The target was the E9imm peptide from Thermoactinomyces. Its site for an antibody Fv spanned helices and loops, mixing hydrophobic side chains with charged ones.

Target sequence: MDKFIKSKEELIVTVRKLINVEFSEEEETEILSLLEKSVPDFKELMRLIYWSDNKLTPEEIVEKVLRYQPIIIPPPSDD

Starting antibody: VH: QVQLVQSGAEVKKPGASVKVSCKASGYNSIFSPYQWVRQAPGQGLEWMGEILFIIGFAEYTENFKDRVTMTRDTSTSTVYMELSSLRSEDTAVYYCARGSRVNIRTRYYDVWGQGTLVTVSS VL: DIQMTQSPSSLSASVGDRVTITCGASENIDDRLNWYQQKPGKAPKLLIYGTDNLKDGVPSRFSGSGSGTDFTLTISSLQPEDFATYYCQNSKFFPGTFGQGTKVEIK

A model of the two together, with the target as the first chain:
């Protein structure tokens, strides 16, 4: 059965749980599959989670991944 | 519980390549990132890069990005670091280390491999 | 890349001494600083993560403090097994740069 994350809020919760290591080893494959099917750019989601220099909240990460535009995709320039 | 076991020491000539393996025994999360750090004789620790085990993507420091490749094998819980175009200054002990299990965005090395000495000499 | 600067580069001390090592970051890293101990021929060992969180199994004589750009590792009463090299590491930014190390030697 194919499951999808059906809401932005559910995706935010899932990302937060991933960051805080709240999934057991047995759950990891299912969560990976769920994220791959539910987000437009799974690899960009993972890069933002690991390599955003801890600047982005789960909410901000999800917003960036769900809002694709060439100008919007790069983060704003830092100070 | 988790141990990282690295491949044995290597002696190489300049211009060759070396591939070091790092096998996780015991429990290994696909969400754990792995890092590679080297230490030349008498020198400090030099951070080389990180591989995201879950997707197999790696990021490298500027000093290594043209010569290093990090890969992984999910079926054997093993990460690899390959360094090409070896020079005498690449003589060092190479360590793999697992990233934090408290929060995956916090970069601290809580489990280390025993180190692999790579000697580059003509 | 962020620079991590340790002070002093080396020190000599006696068993029982209070030892203080500092680490300065070239940018604000909040509380995202780690401390490692390394003995000759061995892999580094994590002592403290996130500035002041003592890793399980590390003796309570080790402590960390600081925030932003200035951090300190303190050994309240130096023991024979504490003679080693100590490294700080930035854990906020890629790359995870180490300080150059501080060697603690027997006087």

All structures and binding outcomes described here were computed, and none was measured. Antibody residues carry H: or L: for the heavy or light chain and are numbered sequentially along each; target residues have no prefix.

In the starting model, CDR-H1 lay against Glu28, Leu32 and Tyr50, while CDR-H2 covered Met46 and Trp51. CDR-H3 reached Ile19 and Ile49, and CDR-L3 met Asp53.

Step 1 put aspartate in place of L:Arg32, and predicted affinity rose. This CDR-L1 arginine had only grazed Asn54, and the aspartate found no steady partner, so direct contacts did not explain the gain. Reversing the charge may have suited the nearby Lys55. The mutation was kept.

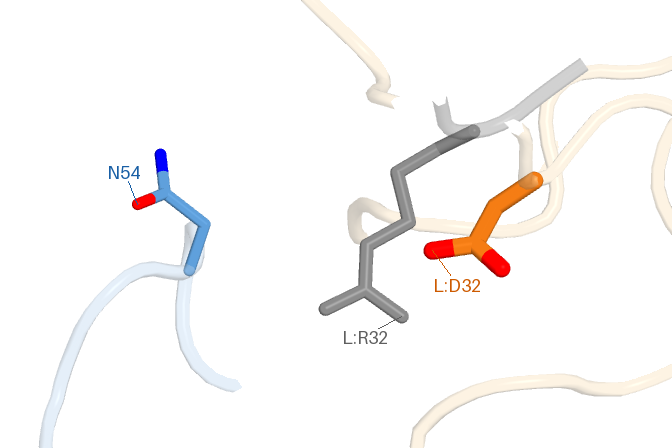
Aspartate (orange) in place of L:Arg32 (gray), with the target's Asn54 (blue). These views use one predicted model apiece and draw its polar contacts as dashes; some don't hold up in repeat predictions, and the text doesn't count them.

Step 2, with leucine in place of H:Asn103 and tryptophan in place of H:Arg105, was disfavored by the calculation and discarded. In CDR-H3, position 103 made little contact either way. The arginine had rested on Ile19 and hydrogen-bonded to the Leu56 backbone, whereas tryptophan lay against Lys55, probably a poor exchange.

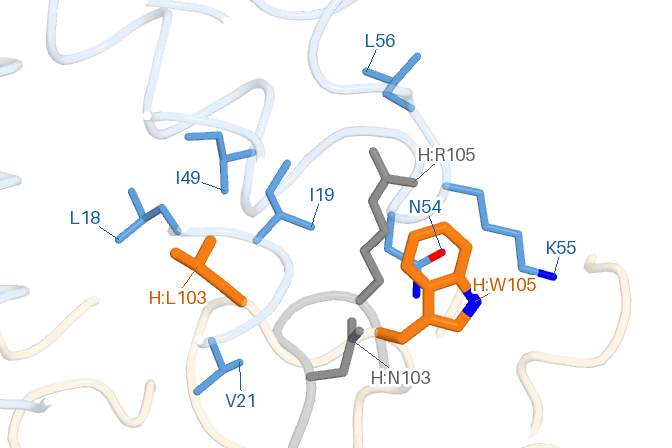
Leucine in place of H:Asn103 and tryptophan in place of H:Arg105, with Ile19, Val21, Lys55 and Leu56.

Step 3 placed leucine at both H:Phe31 and H:Pro33 in CDR-H1, and the calculation favored the pair. The phenylalanine had leaned on Glu25; its replacement nestled among Leu18, Phe23, Glu28 and Leu32, with a backbone hydrogen bond to Tyr50. H:Leu33 reached Tyr50 and Trp51, where proline had lacked steady contact. Fuller hydrophobic packing plausibly helped, and both mutations were carried forward.

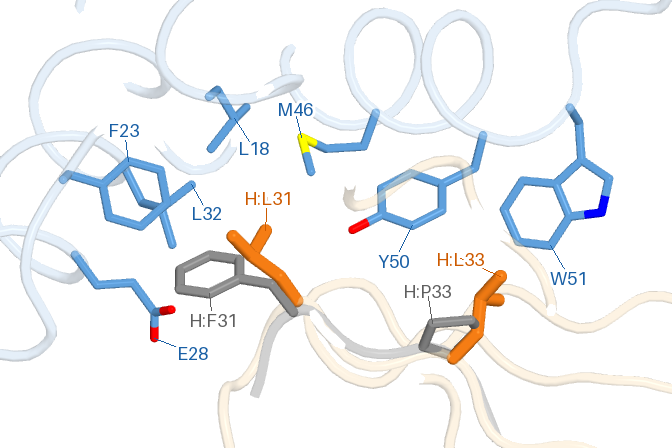
Leucines in place of H:Phe31 and H:Pro33, with Leu18, Phe23, Tyr50 and Trp51, the old binder overlaid on the new pose.

With alanine in place of H:Ser29 and phenylalanine in place of H:Ile104 in step 4, predicted affinity fell. Alanine lacked the hydroxyl that had bonded to Glu28. The isoleucine had fitted among Leu18, Ile19, Ile49 and Tyr50, pairing its backbone with that of Ile19, but the bulkier ring only brushed Ile19 and Ile49. Neither mutation was kept.

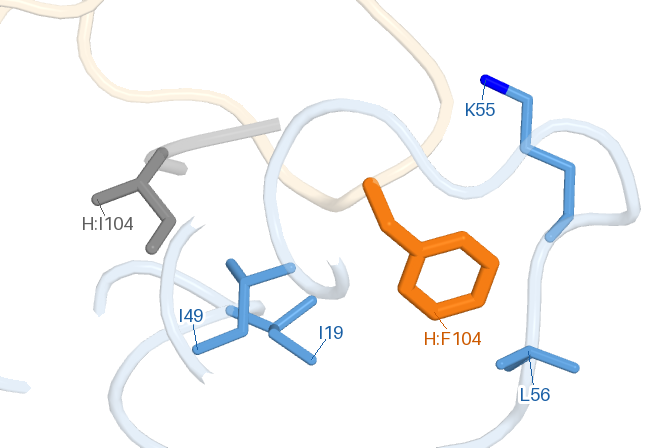
Phenylalanine in place of H:Ile104, with Ile19 and Ile49, the old binder overlaid on the new pose.

Step 5 introduced glutamine in place of H:Phe57 and tryptophan in place of L:Lys92, raising predicted affinity. In CDR-H2, glutamine preserved the packing against Arg47 and Trp51 and added a hydrogen bond to Arg47. In CDR-L3, a lysine with no steady partner gave way to a ring lying against Lys55, perhaps also easing repulsion between like charges. Both joined the best design so far.

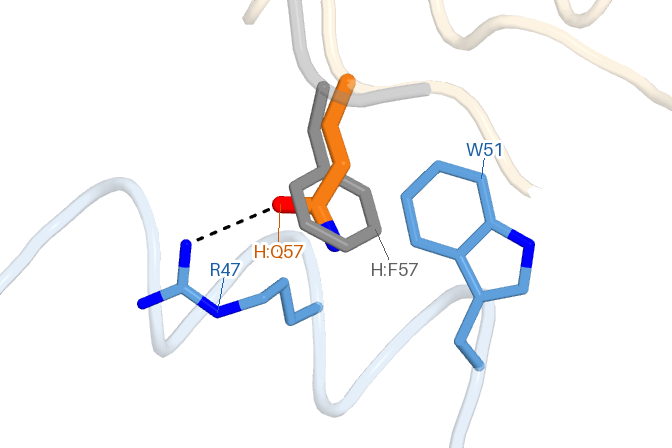
Glutamine in place of H:Phe57, with Arg47 and Trp51.

Tyrosine in place of H:Ile55 and methionine in place of H:Arg105, in step 6, lowered predicted affinity and were dropped. Tyrosine traded contact with Met46 for Phe42, and nearby H:Gln57 lost Arg47. Methionine retained Ile19 and Ile49 and added Ile61, but its side chain could not donate arginine's hydrogen bond to Leu56. The lost polar contacts may have outweighed the new packing.

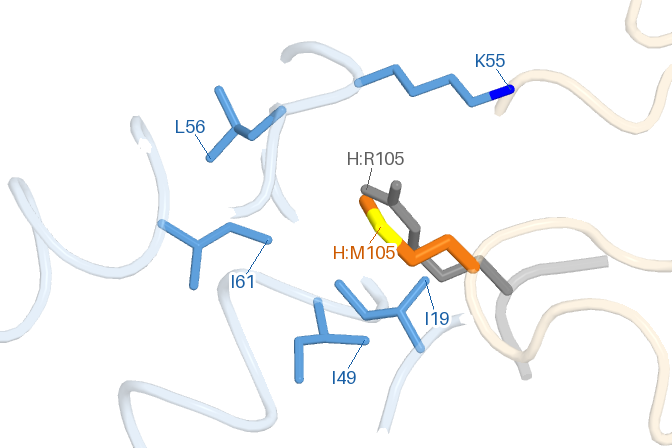
Methionine in place of H:Arg105, with Ile19, Ile49, Leu56 and Ile61.

Step 7 tried leucine in place of H:Ile104, leaving predicted affinity about level. Leucine exchanged Ile49 for Val21 but held the other contacts, including the backbone bond to Ile19, suggesting that either aliphatic shape fitted. Isoleucine stayed.

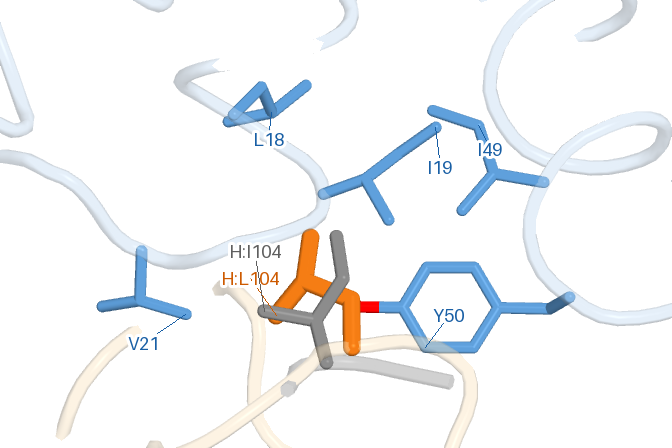
Leucine in place of H:Ile104, with Leu18, Ile19, Val21, Ile49 and Tyr50.

Step 8 combined tyrosine in place of H:Ile30, arginine in place of H:Leu31 and tyrosine in place of H:Arg107, and predicted affinity fell sharply. Positions 30 and 31 both let go of Leu32. The new arginine formed a salt bridge with Glu28 and bonded to the Phe23 backbone, but gave up leucine's packing against Leu18 and Phe23. Positions 31 and 107 also lost hydrogen bonds to Tyr50. The new polar contacts apparently could not repay these losses, and the set was rejected.

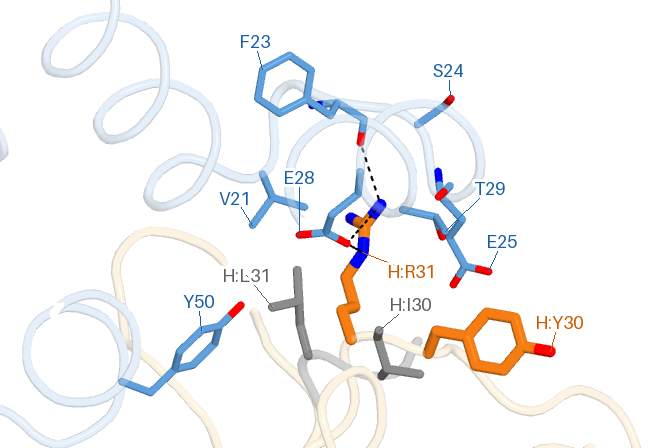
Tyrosine in place of H:Ile30 and arginine in place of H:Leu31, with Phe23, Glu25, Glu28 and Thr29.

In step 9, phenylalanine in place of H:Leu31, tyrosine in place of L:Trp92 and leucine in place of L:Phe93 made little difference to the calculation. Phenylalanine kept Leu18, Phe23 and the Tyr50 bond, tyrosine still met Lys55, and leucine reached Asn54. Similar chemistry seemed to do similar work, a caution against crediting step 3 to H:Leu31 alone. The best design so far was unchanged.

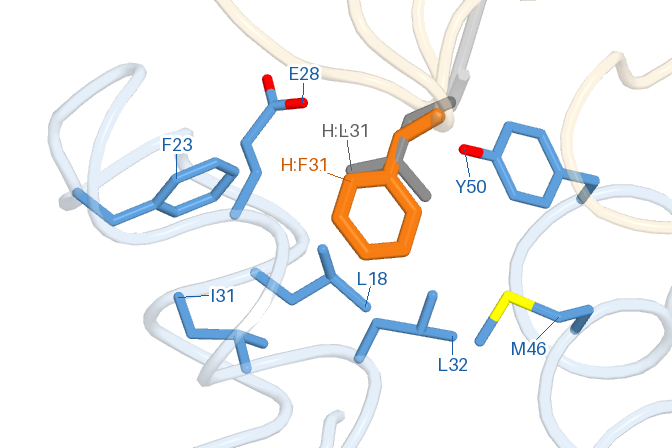
Phenylalanine in place of H:Leu31, with Leu18, Phe23, Met46 and Tyr50.

Step 10 brought leucine in place of H:Ile30 and threonines in place of H:Ile55 and L:Phe93, a set the calculation favored. Leucine held Leu32 and gained a backbone hydrogen bond to Glu28. H:Thr55 added Phe42 to the existing contacts with Lys43 and Met46, while position 93 still only skimmed Asp53. Packing around Trp51 also grew, though H:Gln57 lost Arg47. The benefit may have been shared among small adjustments, and all three mutations were adopted.

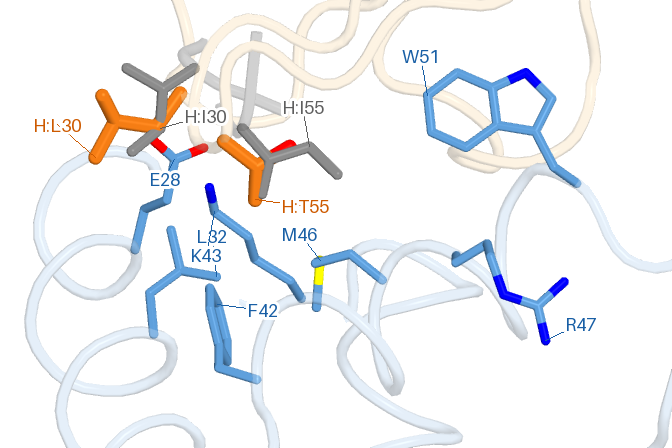
Leucine in place of H:Ile30 and threonine in place of H:Ile55, with Glu28, Leu32, Phe42 and Met46.

Step 11 used serine in place of H:Glu50, isoleucine in place of L:Trp92 and leucine in place of L:Phe94; predicted affinity fell. Serine still hydrogen-bonded to Trp51 but no longer packed against it, and isoleucine lost Lys55, although leucine maintained contact with Trp51. The smaller side chains probably covered too little surface, and they were set aside.

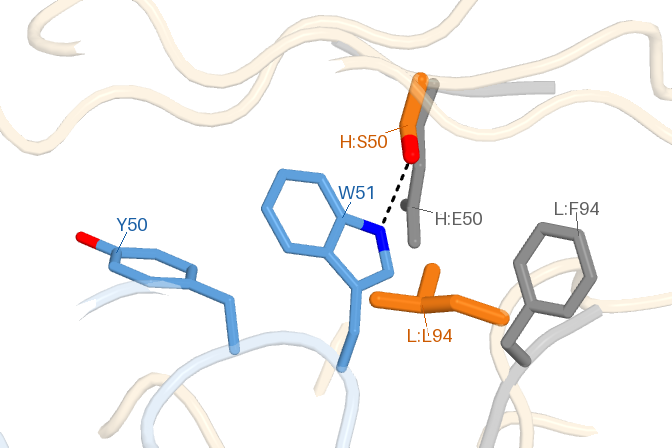
Serine in place of H:Glu50 and leucine in place of L:Phe94, with Tyr50 and Trp51.

Step 12 retried alanine in place of H:Ser29 and phenylalanine in place of H:Ile104, and the calculation again disfavored them. This time the ring settled against Ile19, Lys55, Leu56 and Ile61, yet the backbone pairing with Ile19 and serine's bond to Glu28 vanished as before. Packing elsewhere seemed no substitute, and the pair was discarded.

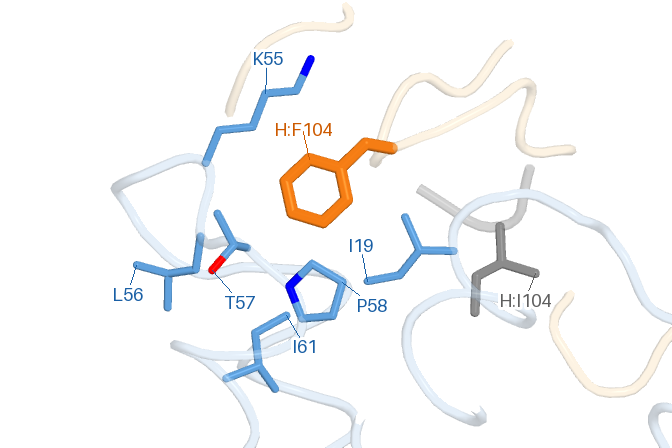
Phenylalanine in place of H:Ile104, with Ile19, Lys55, Leu56 and Ile61, the old binder overlaid on the new pose.

Tyrosine in place of H:Leu52 and leucine in place of H:Ile54, in step 13, were strongly disfavored by the calculation. H:Leu52 had spanned Met46, Tyr50 and Trp51, whereas tyrosine met Arg47 and Tyr50, and several CDR-H1 contacts disappeared. Position 54 kept its partners and added Met46, making tyrosine the likelier cause, though it was not tested alone. Neither was retained.

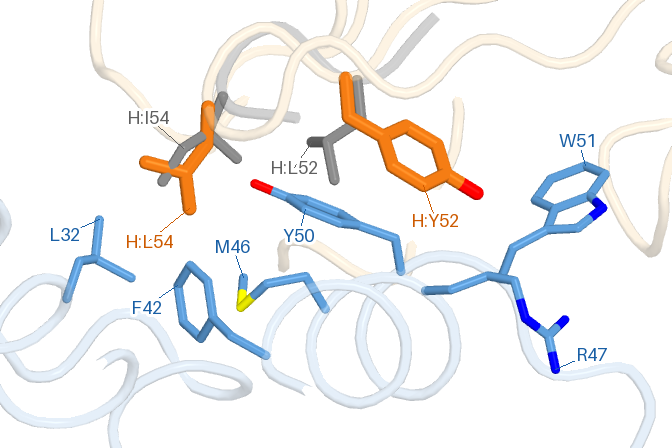
Tyrosine in place of H:Leu52 and leucine in place of H:Ile54, with Met46, Arg47, Tyr50 and Trp51.

Step 14 put arginine in place of H:Leu52 and histidine in place of H:Arg101, and predicted affinity fell steeply. Histidine sat more firmly against Val21, but arginine at 52 abandoned Met46 and Trp51, and the same CDR-H1 contacts were lost as with tyrosine. The repetition suggested that a larger, more polar residue here unsettled the neighboring loop. Both mutations were rejected.

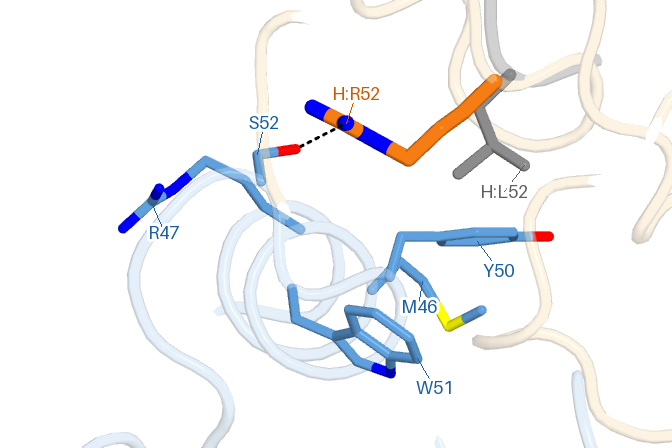
Arginine in place of H:Leu52, with Met46, Arg47, Tyr50 and Trp51.

In step 15, serine in place of H:Leu30, glycine in place of H:Leu31 and phenylalanine in place of H:Ile54 lowered predicted affinity. Serine left Leu32 for Thr29, and glycine made backbone hydrogen bonds but had no side chain for Leu18, Phe23 and Leu32. Phenylalanine retained isoleucine's partners. Lost hydrophobic packing in CDR-H1 was the probable cost, and the set was not kept.

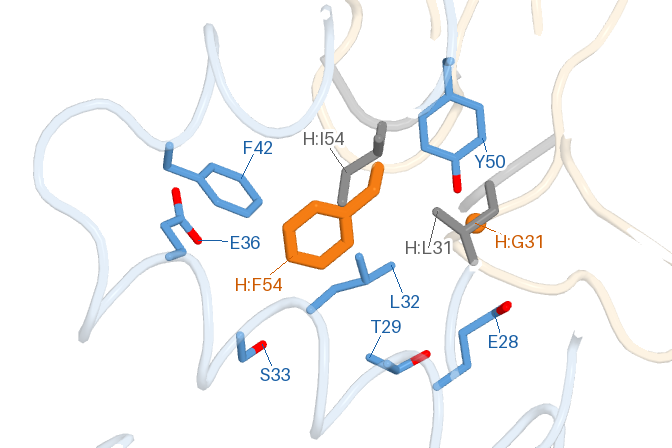
Glycine in place of H:Leu31 and phenylalanine in place of H:Ile54, with Glu28, Leu32, Phe42 and Tyr50.

The best design overall emerged from step 10 and included the mutations of steps 1, 3 and 5. Its predicted affinity was far above that of the starting antibody, and its interface was modelled with confidence.

Final antibody: VH: QVQLVQSGAEVKKPGASVKVSCKASGYNSLLSLYQWVRQAPGQGLEWMGEILFITGQAEYTENFKDRVTMTRDTSTSTVYMELSSLRSEDTAVYYCARGSRVNIRTRYYDVWGQGTLVTVSS VL: DIQMTQSPSSLSASVGDRVTITCGASENIDDDLNWYQQKPGKAPKLLIYGTDNLKDGVPSRFSGSGSGTDFTLTISSLQPEDFATYYCQNSWTFPGTFGQGTKVEIK

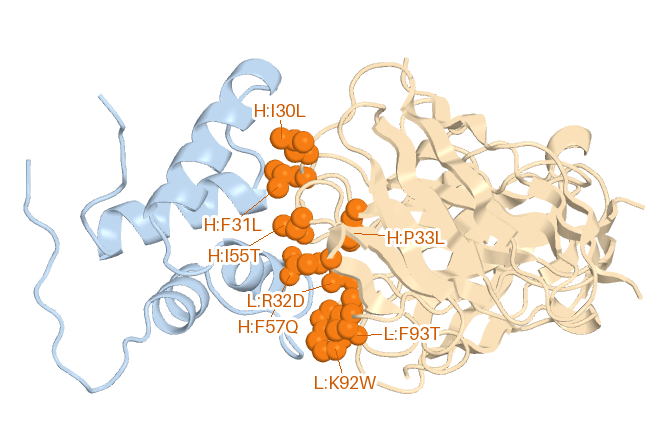
The final complex, with the target pale blue, the binder pale orange and side chains that differ from the start as orange spheres.

The predictions favored a hydrophobic center: leucines at H:30, H:33 and H:52, and leucine or phenylalanine at H:31, together covering Leu18, Phe23, Leu32, Met46, Tyr50 and Trp51. They also favored isoleucine or leucine at H:104, with its backbone paired to Ile19. Around this center, the preferred designs had hydrogen bonds from H:Ser29 to Glu28, H:Glu50 to Trp51, and H:Arg105 and H:Arg107 to the target's backbone. Threonine at H:55 and glutamine at H:57 suited the edge near Lys43. Lys55 was met by an aromatic ring at L:92 and, in the final model, a salt bridge from L:Asp32.

Combinations to avoid, by these predictions, included those with tyrosine or arginine at H:52, arginine or glycine at H:31, phenylalanine at H:104, or a hydrophobic replacement for H:Arg105. Each came with other mutations, so its individual cost remained an inference.